The target is the large polyvalent protein associated domain-containing protein from Micrococcaceae.

Target sequence: MTNSELLPYATEFVFTPAGTDRKDPDTRHFRVTVTWRGEDTWAVTWMGECWNGTEWEWEPSPSSREEDFLARCRFTLEEACTHARALADTVMPNGATFAQWQARRAAMQEAGGQ

Starting minibinder sequence: ELERLLYKFEQNVDALDPKDIEALEYLAKLGELIEKVIKNDDEKKKIVKRELGGVFEDYLVYKKSGSKKDLEKYGKNAKEFFAKKR

A model of the two together, with the target as the first chain:
């Protein structure tokens, strides 16, 4: 079974920042998720928010999702994945991108001299 | 707006390394934003007390003192509070 034959069964694609060790659980907060929301209709999500093409906005419960929200916060799979790949490098858990977080972690490790 | 901030607060606490002073300062900025959204609304104060317990008071203590010890206490207590919720 090829990867393309698996796509109809996938409901989630998770994108990590460039250079992420995917085995490191401390990186989980930088993951941007592409999530199926309907036929050819995907959301890009991070920390409870959806990407709308220009900024992150709150994703309401399914019954509260109005047409305006859906029009700006839903993408084709290709569009969603393109966004998610780029956005993973930019999300800022605790005010730091992945690159900044890695630099701080490395600096704290050196300062500890252990 | 308050609901969004409280959710982001919880998510950022989950991501928090309590040794990372810059991350602790970011959590203090979230405390400041929550304070601004509350203003003097008694219903919002009740929501914050329910959702953060004593953690918002720890932010207020740090705000007055400016001390690293109080900042660290704020982050430590936030981490412990949400660990019990899981």
């Amino acid at each position: 079974m090829t990867n393309s034959e698996l796509l109809p069964y996938a409901t989630e694609f998770v994108f990590t920042p460039a250079g992420t060790d995917r085995k490191d659980p401390d990186t989980r907060h930088f993951r941007v998720t592409v999530t199926w929301r309907g036929e050819d209709t995907w959301a890009v999500t991070w920390m409870g928010e959806c990407w709308n093409g220009t900024e992150w906005e709150w994703e309401p419960s399914p019954s509260s999702r109005e047409e305006d929200f859906l029009a700006r916060c839903r993408f084709t799979l290709e569009e969603a994945c393109t966004h998610a790949r780029a956005l993973a490098d930019t999300v800022m858990p605790n005010g730091a991108t992945f690159a900044q977080w890695q630099a701080r972690r490395a600096a704290m490790q050196e300062a500890g001299g252990q | 707006e308050l609901e969004r901030l409280l959710y982001k607060f919880e998510q950022n606490v989950d991501a928090l390394d309590p040794k990372d002073i810059e991350a602790l300062e970011y959590l203090a900025k979230l405390g400041e934003l929550i304070e601004k959204v509350i203003k003097n609304d008694d219903e919002k104060k009740k929501i914050v007390k329910r959702e953060l317990g004593g953690v918002f008071e720890d932010y207020l203590v740090y705000k007055k003192s400016g001390s690293k010890k109080d900042l660290e206490k704020y982050g430590k207590n936030a981490k412990e509070f949400f660990a019990k919720k899981r």

None of these binders has been made or tested, so every structure and binding effect here is a prediction.

Against the target, K8R/N12G makes for a far worse predicted binder than the starting design. Both positions lie in the binder's first helix. Lys8 only grazes the target's Trp46, Met47 and Glu49, whereas Asn12 rests against target Asn94 and hydrogen-bonds with it through the backbones of both. The variant cannot be placed reliably on the target. I suspect the glycine, which removes that side chain and loosens a helix, but the substitutions are not separated.

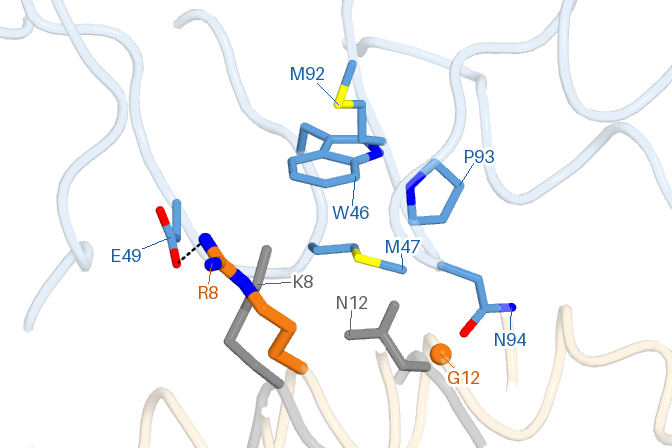
N12G and K8R near target Trp46, Met47, Glu49 and Asn94, with old side chains gray, new ones orange and target residues blue. Only one of the repeated predictions is pictured each time, with dashes for its possible hydrogen bonds; some don't hold up in repeat predictions, and the text doesn't count them.

Adding A15G/E22F to the binder should make binding much weaker. In the incumbent, still the starting design, Ala15 sits against target His29, and Glu22 in the second helix forms a salt bridge with target Arg104. Glycine gives up the methyl group and phenylalanine gives up the charge. Either could explain why no convincing complex emerges.

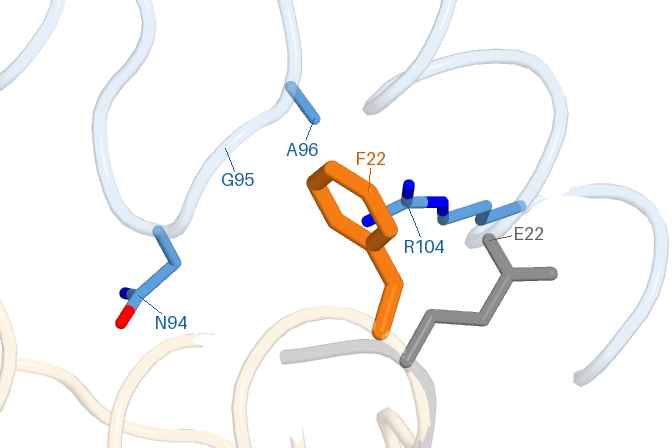
E22F overlaid on the earlier design's pose, near target Asn94, Gly95 and Arg104.

With A15W in place, the target is predicted to be engaged far worse than by the incumbent. A large indole replaces the methyl that meets target His29, and the binder no longer settles into a dependable position. The simplest inference is that this end of the first helix lies too close to the target to accept such bulk.

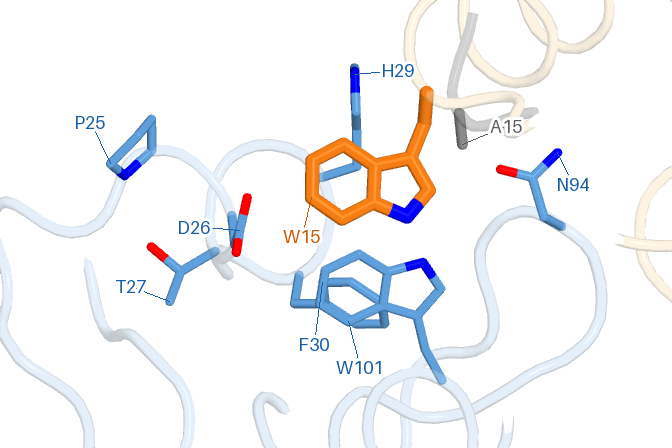
A15W among target Asp26, His29, Phe30, Asn94 and Trp101.

For the Q11N/N12F/Y26E design, the computed verdict is a badly impaired binder. The incumbent lays Gln11 against target Met47, Asn12 against target Asn94, and Tyr26 across target Asn94 and Gly95. The substitutions shorten the first, strip the second of its hydrogen-bonding amide, and turn the third from a ring into an acid. With no trustworthy complex to inspect, I cannot divide the blame.

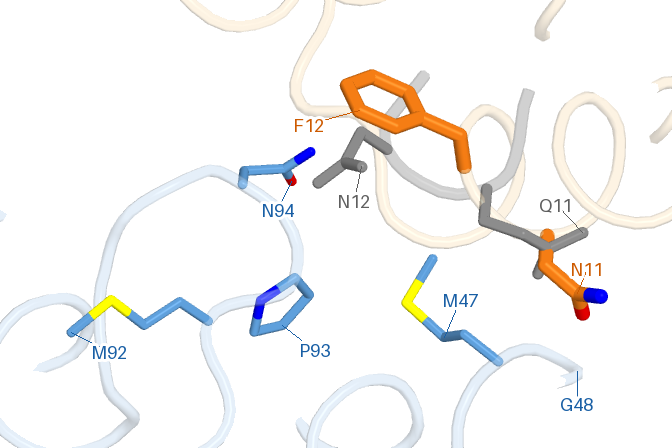
N12F and Q11N beside target Met47, Gly48, Pro93 and Asn94.

Checked in silico, Y7F looks like a wash. Tyr7, in the binder's first helix, lies against the target's Met47, Gly48 and Trp58. Phenylalanine keeps Met47 and Gly48 but lets go of Trp58, and the salt bridge from binder Arg4 to target Glu49 also disappears. Apparently the hydroxyl is dispensable in this setting, but removing it gains nothing, so Tyr7 stays.

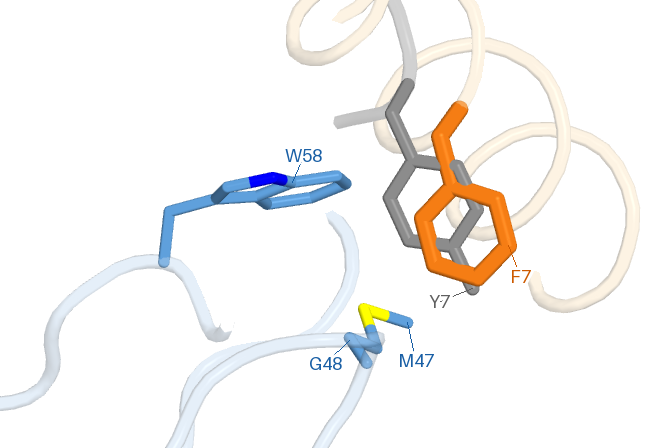
Y7F with target Met47, Gly48 and Trp58.

A15G, when placed alone in the incumbent, shifts predicted binding sharply for the worse. Removing just the methyl that touches target His29 leaves the binder without a well-defined placement, so this substitution could by itself account for the A15G/E22F result. The cost may be lost packing, a less stable helix, or both.

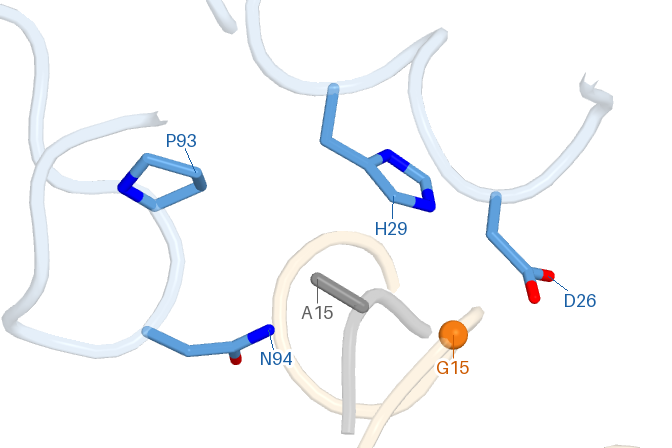
A15G near target Asp26, His29, Pro93 and Asn94.

A15R makes for a much poorer binder in the prediction. Arginine is comfortable in a helix, yet no credible complex forms, which suggests that helix stability is not the whole story at this position. A long, charged side chain probably cannot fit where alanine tucks against target His29, and the neighbouring target Arg28 would hardly welcome it.

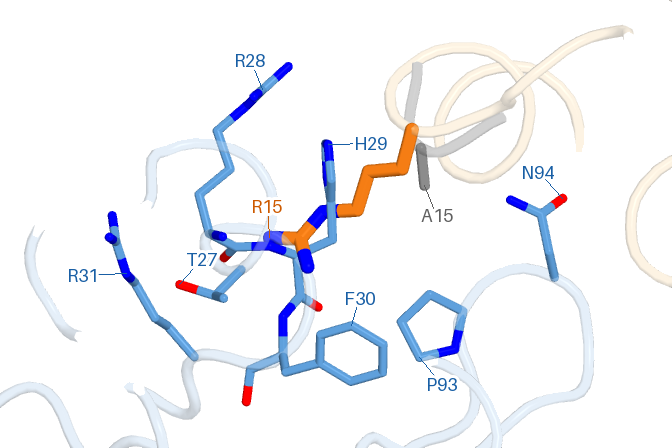
A15R superimposed on the earlier design's pose, beside target Arg28, His29, Phe30 and Arg31.

Introducing A15K/Y26V should weaken binding greatly. Lysine puts another long cation where Ala15 meets target His29, while valine replaces the ring over target Asn94 and Gly95 with a short, branched group. The variant's contacts cannot be read with any assurance. The other results at position 15 make lysine a likely culprit, without clearing valine.

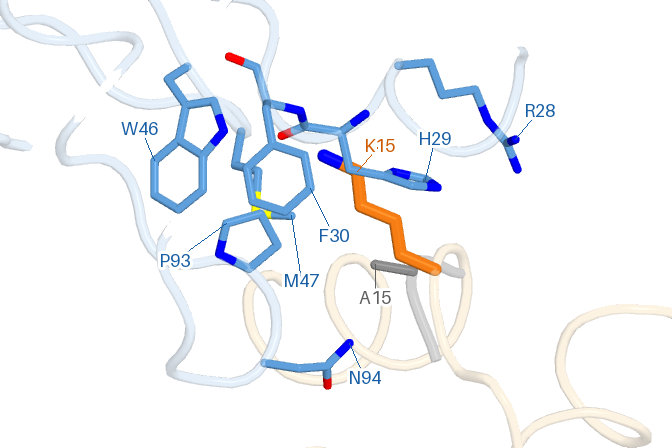
A15K laid onto the earlier design's pose, near target Arg28, His29, Trp46 and Asn94.

With R4P in place, the modelled binder engages the target better than the incumbent does. Arg4 both leans on target Trp58 and pairs with target Glu49; proline keeps the Trp58 contact and gives up the salt bridge. Proline is often tolerated in the first turn of a helix, and its ring suits an aromatic face. Binder Lys8 also pairs with Glu49 in this design, which may make up for the loss. R4P is carried forward.

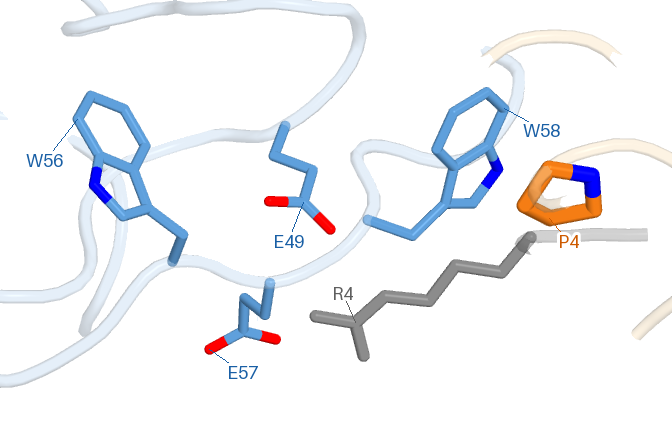
R4P beside target Glu49, Trp56, Glu57 and Trp58.

The predicted verdict on K8N/Y26R, made in this new incumbent, is a severely impaired binder. Asparagine cannot maintain the salt bridge from Lys8 to target Glu49. Arginine removes the tyrosine ring from target Asn94 and Gly95 and may bring positive charge too near target Arg104. Both explanations are plausible, and the complex is too uncertain to choose between them.

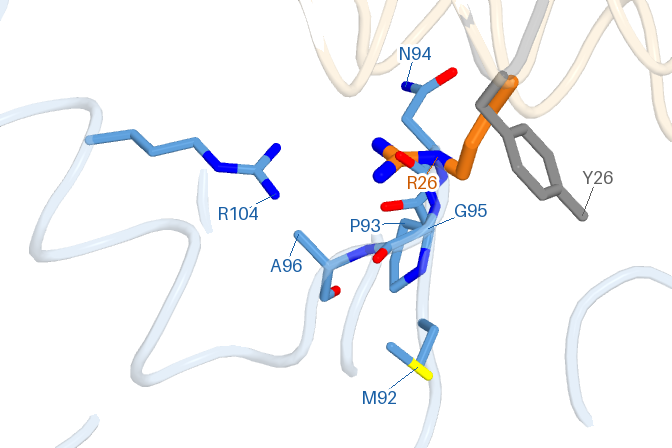
Y26R overlaid on the earlier design's pose, with target Asn94, Gly95, Ala96 and Arg104.

By computation, D17T looks like a major downgrade. Asp17 lies in the loop between the binder's first two helices and touches target Met108; with threonine there, the binder finds no definite seat. That contact alone hardly explains so large an effect. Aspartate often stabilizes turns and helix starts, so it may be shaping the loop, though that is conjecture.

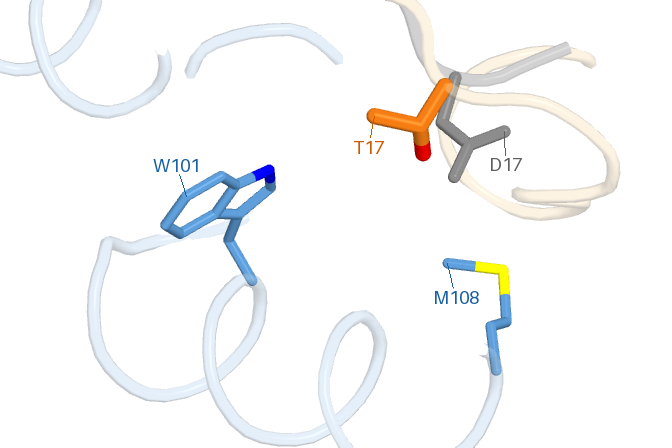
D17T set on the earlier design's pose, near target Trp101 and Met108.

A15D/E22K, when placed in the incumbent, shifts expected binding very unfavorably. Aspartate brings a charge to the close contact between Ala15 and target His29, and lysine turns Glu22's attraction to target Arg104 into a likely repulsion. No reliable bound arrangement remains, and either substitution might be enough to cause that.

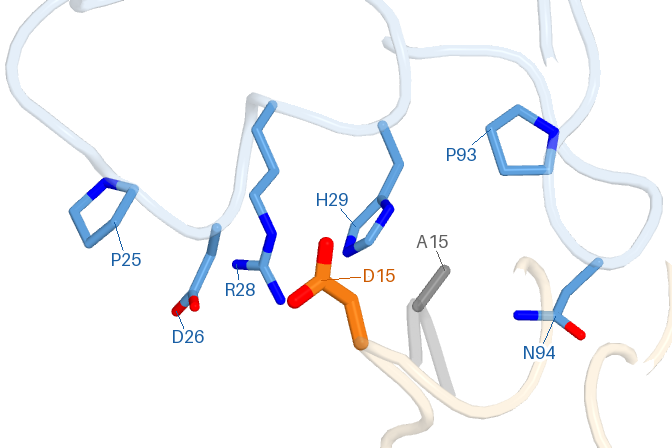
A15D superimposed on the earlier design's pose, among target Asp26, Arg28, His29 and Asn94.

Against the target, Y7F/D20S makes for a far worse modelled binder. Tyr7 covers target Met47, Gly48 and Trp58, while Asp20, in the binder's loop, pairs with target Arg104 and touches Met108. The variant's position is unresolved. Since Y7F alone is neutral, suspicion falls on the lost charge at position 20, although that earlier comparison has Arg4 in place of Pro4.

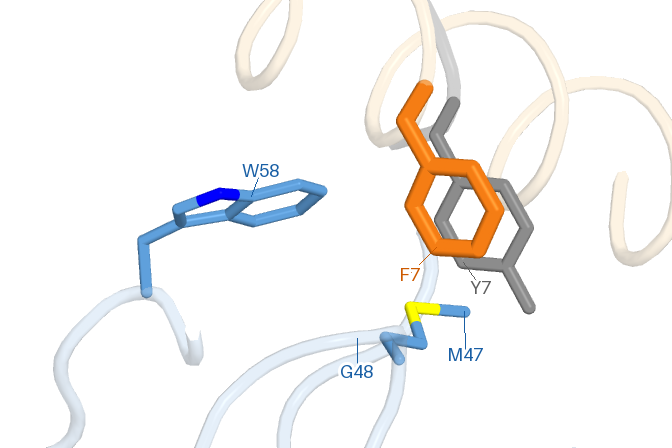
Y7F shown against target Met47, Gly48 and Trp58.

Adding D14Q/D17W/D20E should leave binding far weaker. Binder Asp14 forms a salt bridge with target Arg28 and rests on His29, and glutamine removes its charge. Tryptophan adds bulk where Asp17 meets target Met108, and glutamate lengthens the side chain reaching target Arg104. There is no dependable complex to show which matters most, but this acidic stretch again appears sensitive.

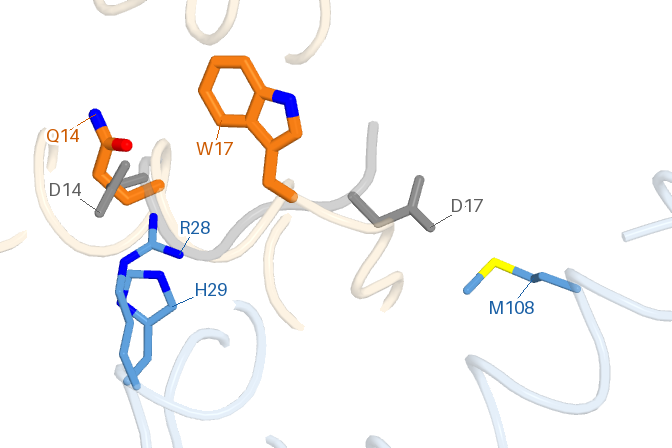
D14Q and D17W laid onto the earlier design's pose, with target Arg28, His29 and Met108.

With Y26S/E72I in place, the target is predicted to be engaged better than by the incumbent. Where Tyr26 lies across target Asn94 and Gly95, serine keeps the Asn94 contact and hydrogen-bonds to the Gly95 backbone, a sensible match for an exposed loop. Position 72, in the binder's fifth helix, has no lasting contact with the target before or after. Serine is thus the more obvious contributor, but an indirect effect of isoleucine is not excluded. Both are carried forward.

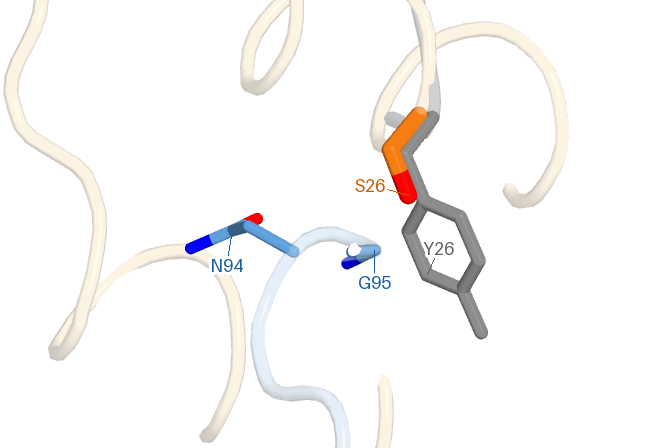
Y26S beside target Asn94 and Gly95.

For K8R/Q11K/S26Y, the computed verdict is a roughly equivalent binder. Arg8 preserves the salt bridge to target Glu49, and Lys11 lies against target Met47 as glutamine does. The restored Tyr26 trades the hydrogen bond to target Gly95 for packing, and the incumbent's hydrogen bond from Asp14 to target His29 is lost. Effects may be cancelling, but serine is evidently not the only workable residue at position 26. The incumbent stays.

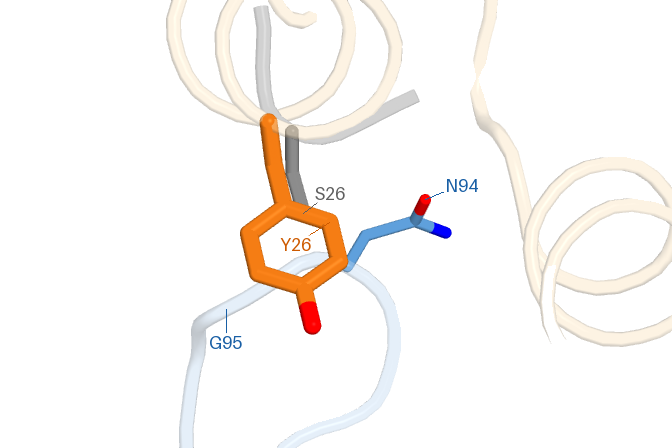
S26Y with target Asn94 and Gly95.

Examined in silico, A23S/L27I looks like a steep downgrade. Both positions are in the binder's second helix, and their contacts hardly change: residue 23 still rests on target Asn94, and residue 27 still just brushes it. Binder Ser26 moves its hydrogen bond from the target's Gly95 backbone to Asn94. That hints at a local shift, but the contacts do not explain the size of the loss.

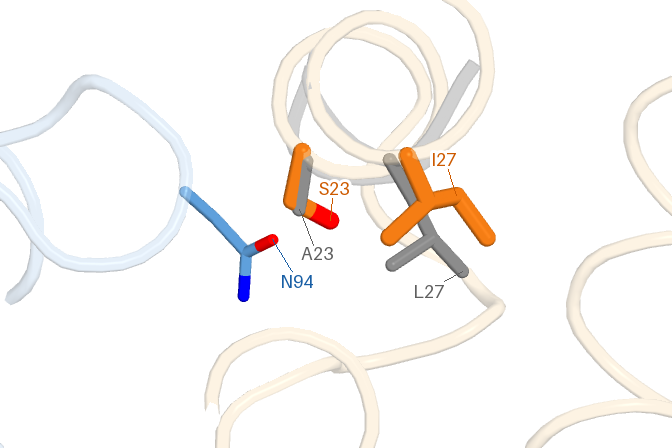
A23S and L27I around target Asn94.

D14W/A15L/R86E, placed in the incumbent, moves predicted binding strongly for the worse. Tryptophan removes the carboxylate with which Asp14 pairs with target Arg28 and hydrogen-bonds to His29, and leucine enlarges Ala15 against that same histidine. Arg86, at the binder's C-terminus, has no persistent target contact. The variant cannot be positioned with confidence, and I would look to the first two substitutions for the reason.

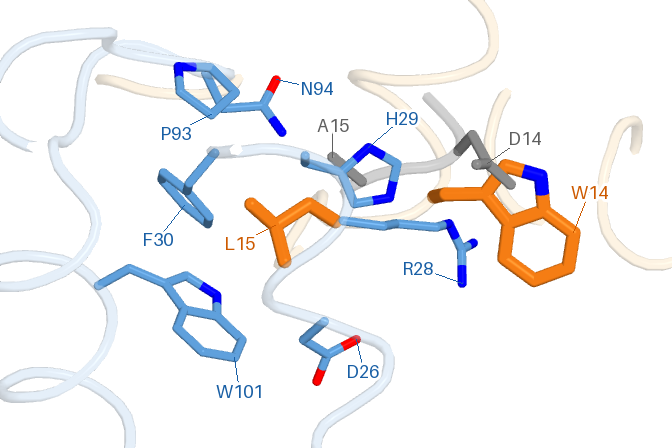
A15L and D14W near target Arg28, His29, Phe30 and Trp101.

Against the target, Q11F/A23G/L33E makes for a far better predicted binder. Gln11 reaches only target Met47, whereas phenylalanine nestles among His29, Trp46, Met47 and Pro93, surroundings well suited to an aromatic ring. Gly23 only skims target Asn94 and Arg104, where alanine rests on Asn94, and position 33 makes no sustained contact either way. Elsewhere, binder Lys8 gains contact with target Met47, and binder Leu16 with target Asn94. Phe11 is the likeliest source of the gain, though glycine may allow a closer approach and no design isolates either. All three substitutions are kept.

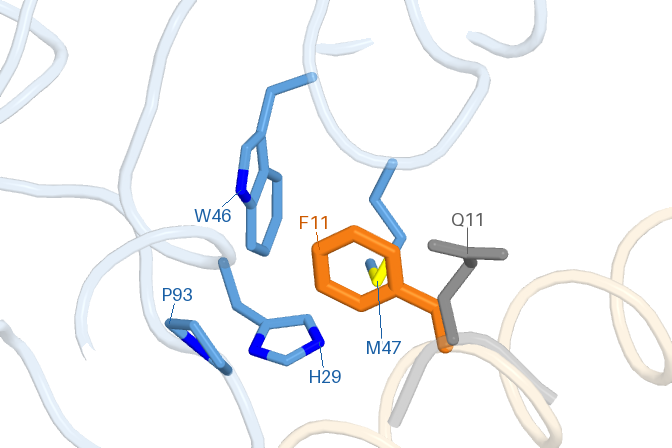
Q11F among target His29, Trp46, Met47 and Pro93.

The best design overall therefore carries R4P/Q11F/A23G/Y26S/L33E/E72I. Its modelled interface is well defined, and it is predicted to bind far better than the starting design.

Final sequence: ELEPLLYKFEFNVDALDPKDIEGLESLAKLGEEIEKVIKNDDEKKKIVKRELGGVFEDYLVYKKSGSKKDLIKYGKNAKEFFAKKR

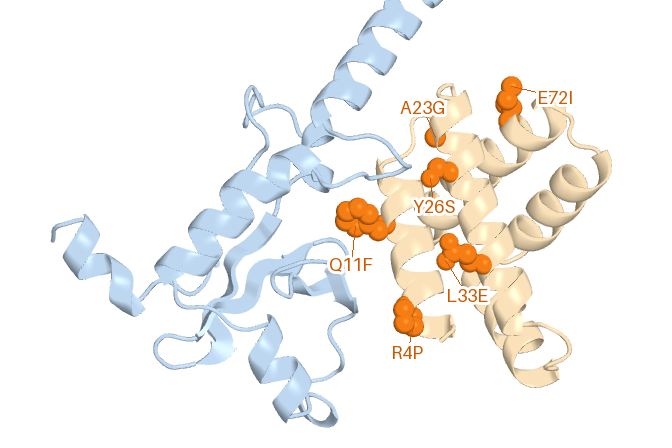
The whole final complex, with the target pale blue, the binder pale orange and side chains that differ from the start as orange spheres.

The predictions favor a binder whose first helix presents rings to the target's aromatic and nonpolar surface: proline at position 4 against Trp58, tyrosine or perhaps phenylalanine at 7 over Met47 and Gly48, and phenylalanine at 11 among His29, Trp46, Met47 and Pro93. Position 15, against target His29, is best left as alanine, since glycine, tryptophan and arginine each do great harm alone.

Around that core they favor complementary charges: lysine or possibly arginine at 8 for target Glu49, aspartate at 14 for target Arg28, and acids at 20 and 22 for target Arg104. The target's Asn94 is met by the binder's hydrogen-bonding Asn12, along with Leu16 and serine or tyrosine at 26, while position 23 stays very small. Most of these preferences rest on combined substitutions and are correspondingly less certain. The changes to avoid are replacing Ala15, putting threonine at Asp17, removing the amide at 12, neutralizing or reversing those paired charges, and combining serine at 23 with isoleucine at 27.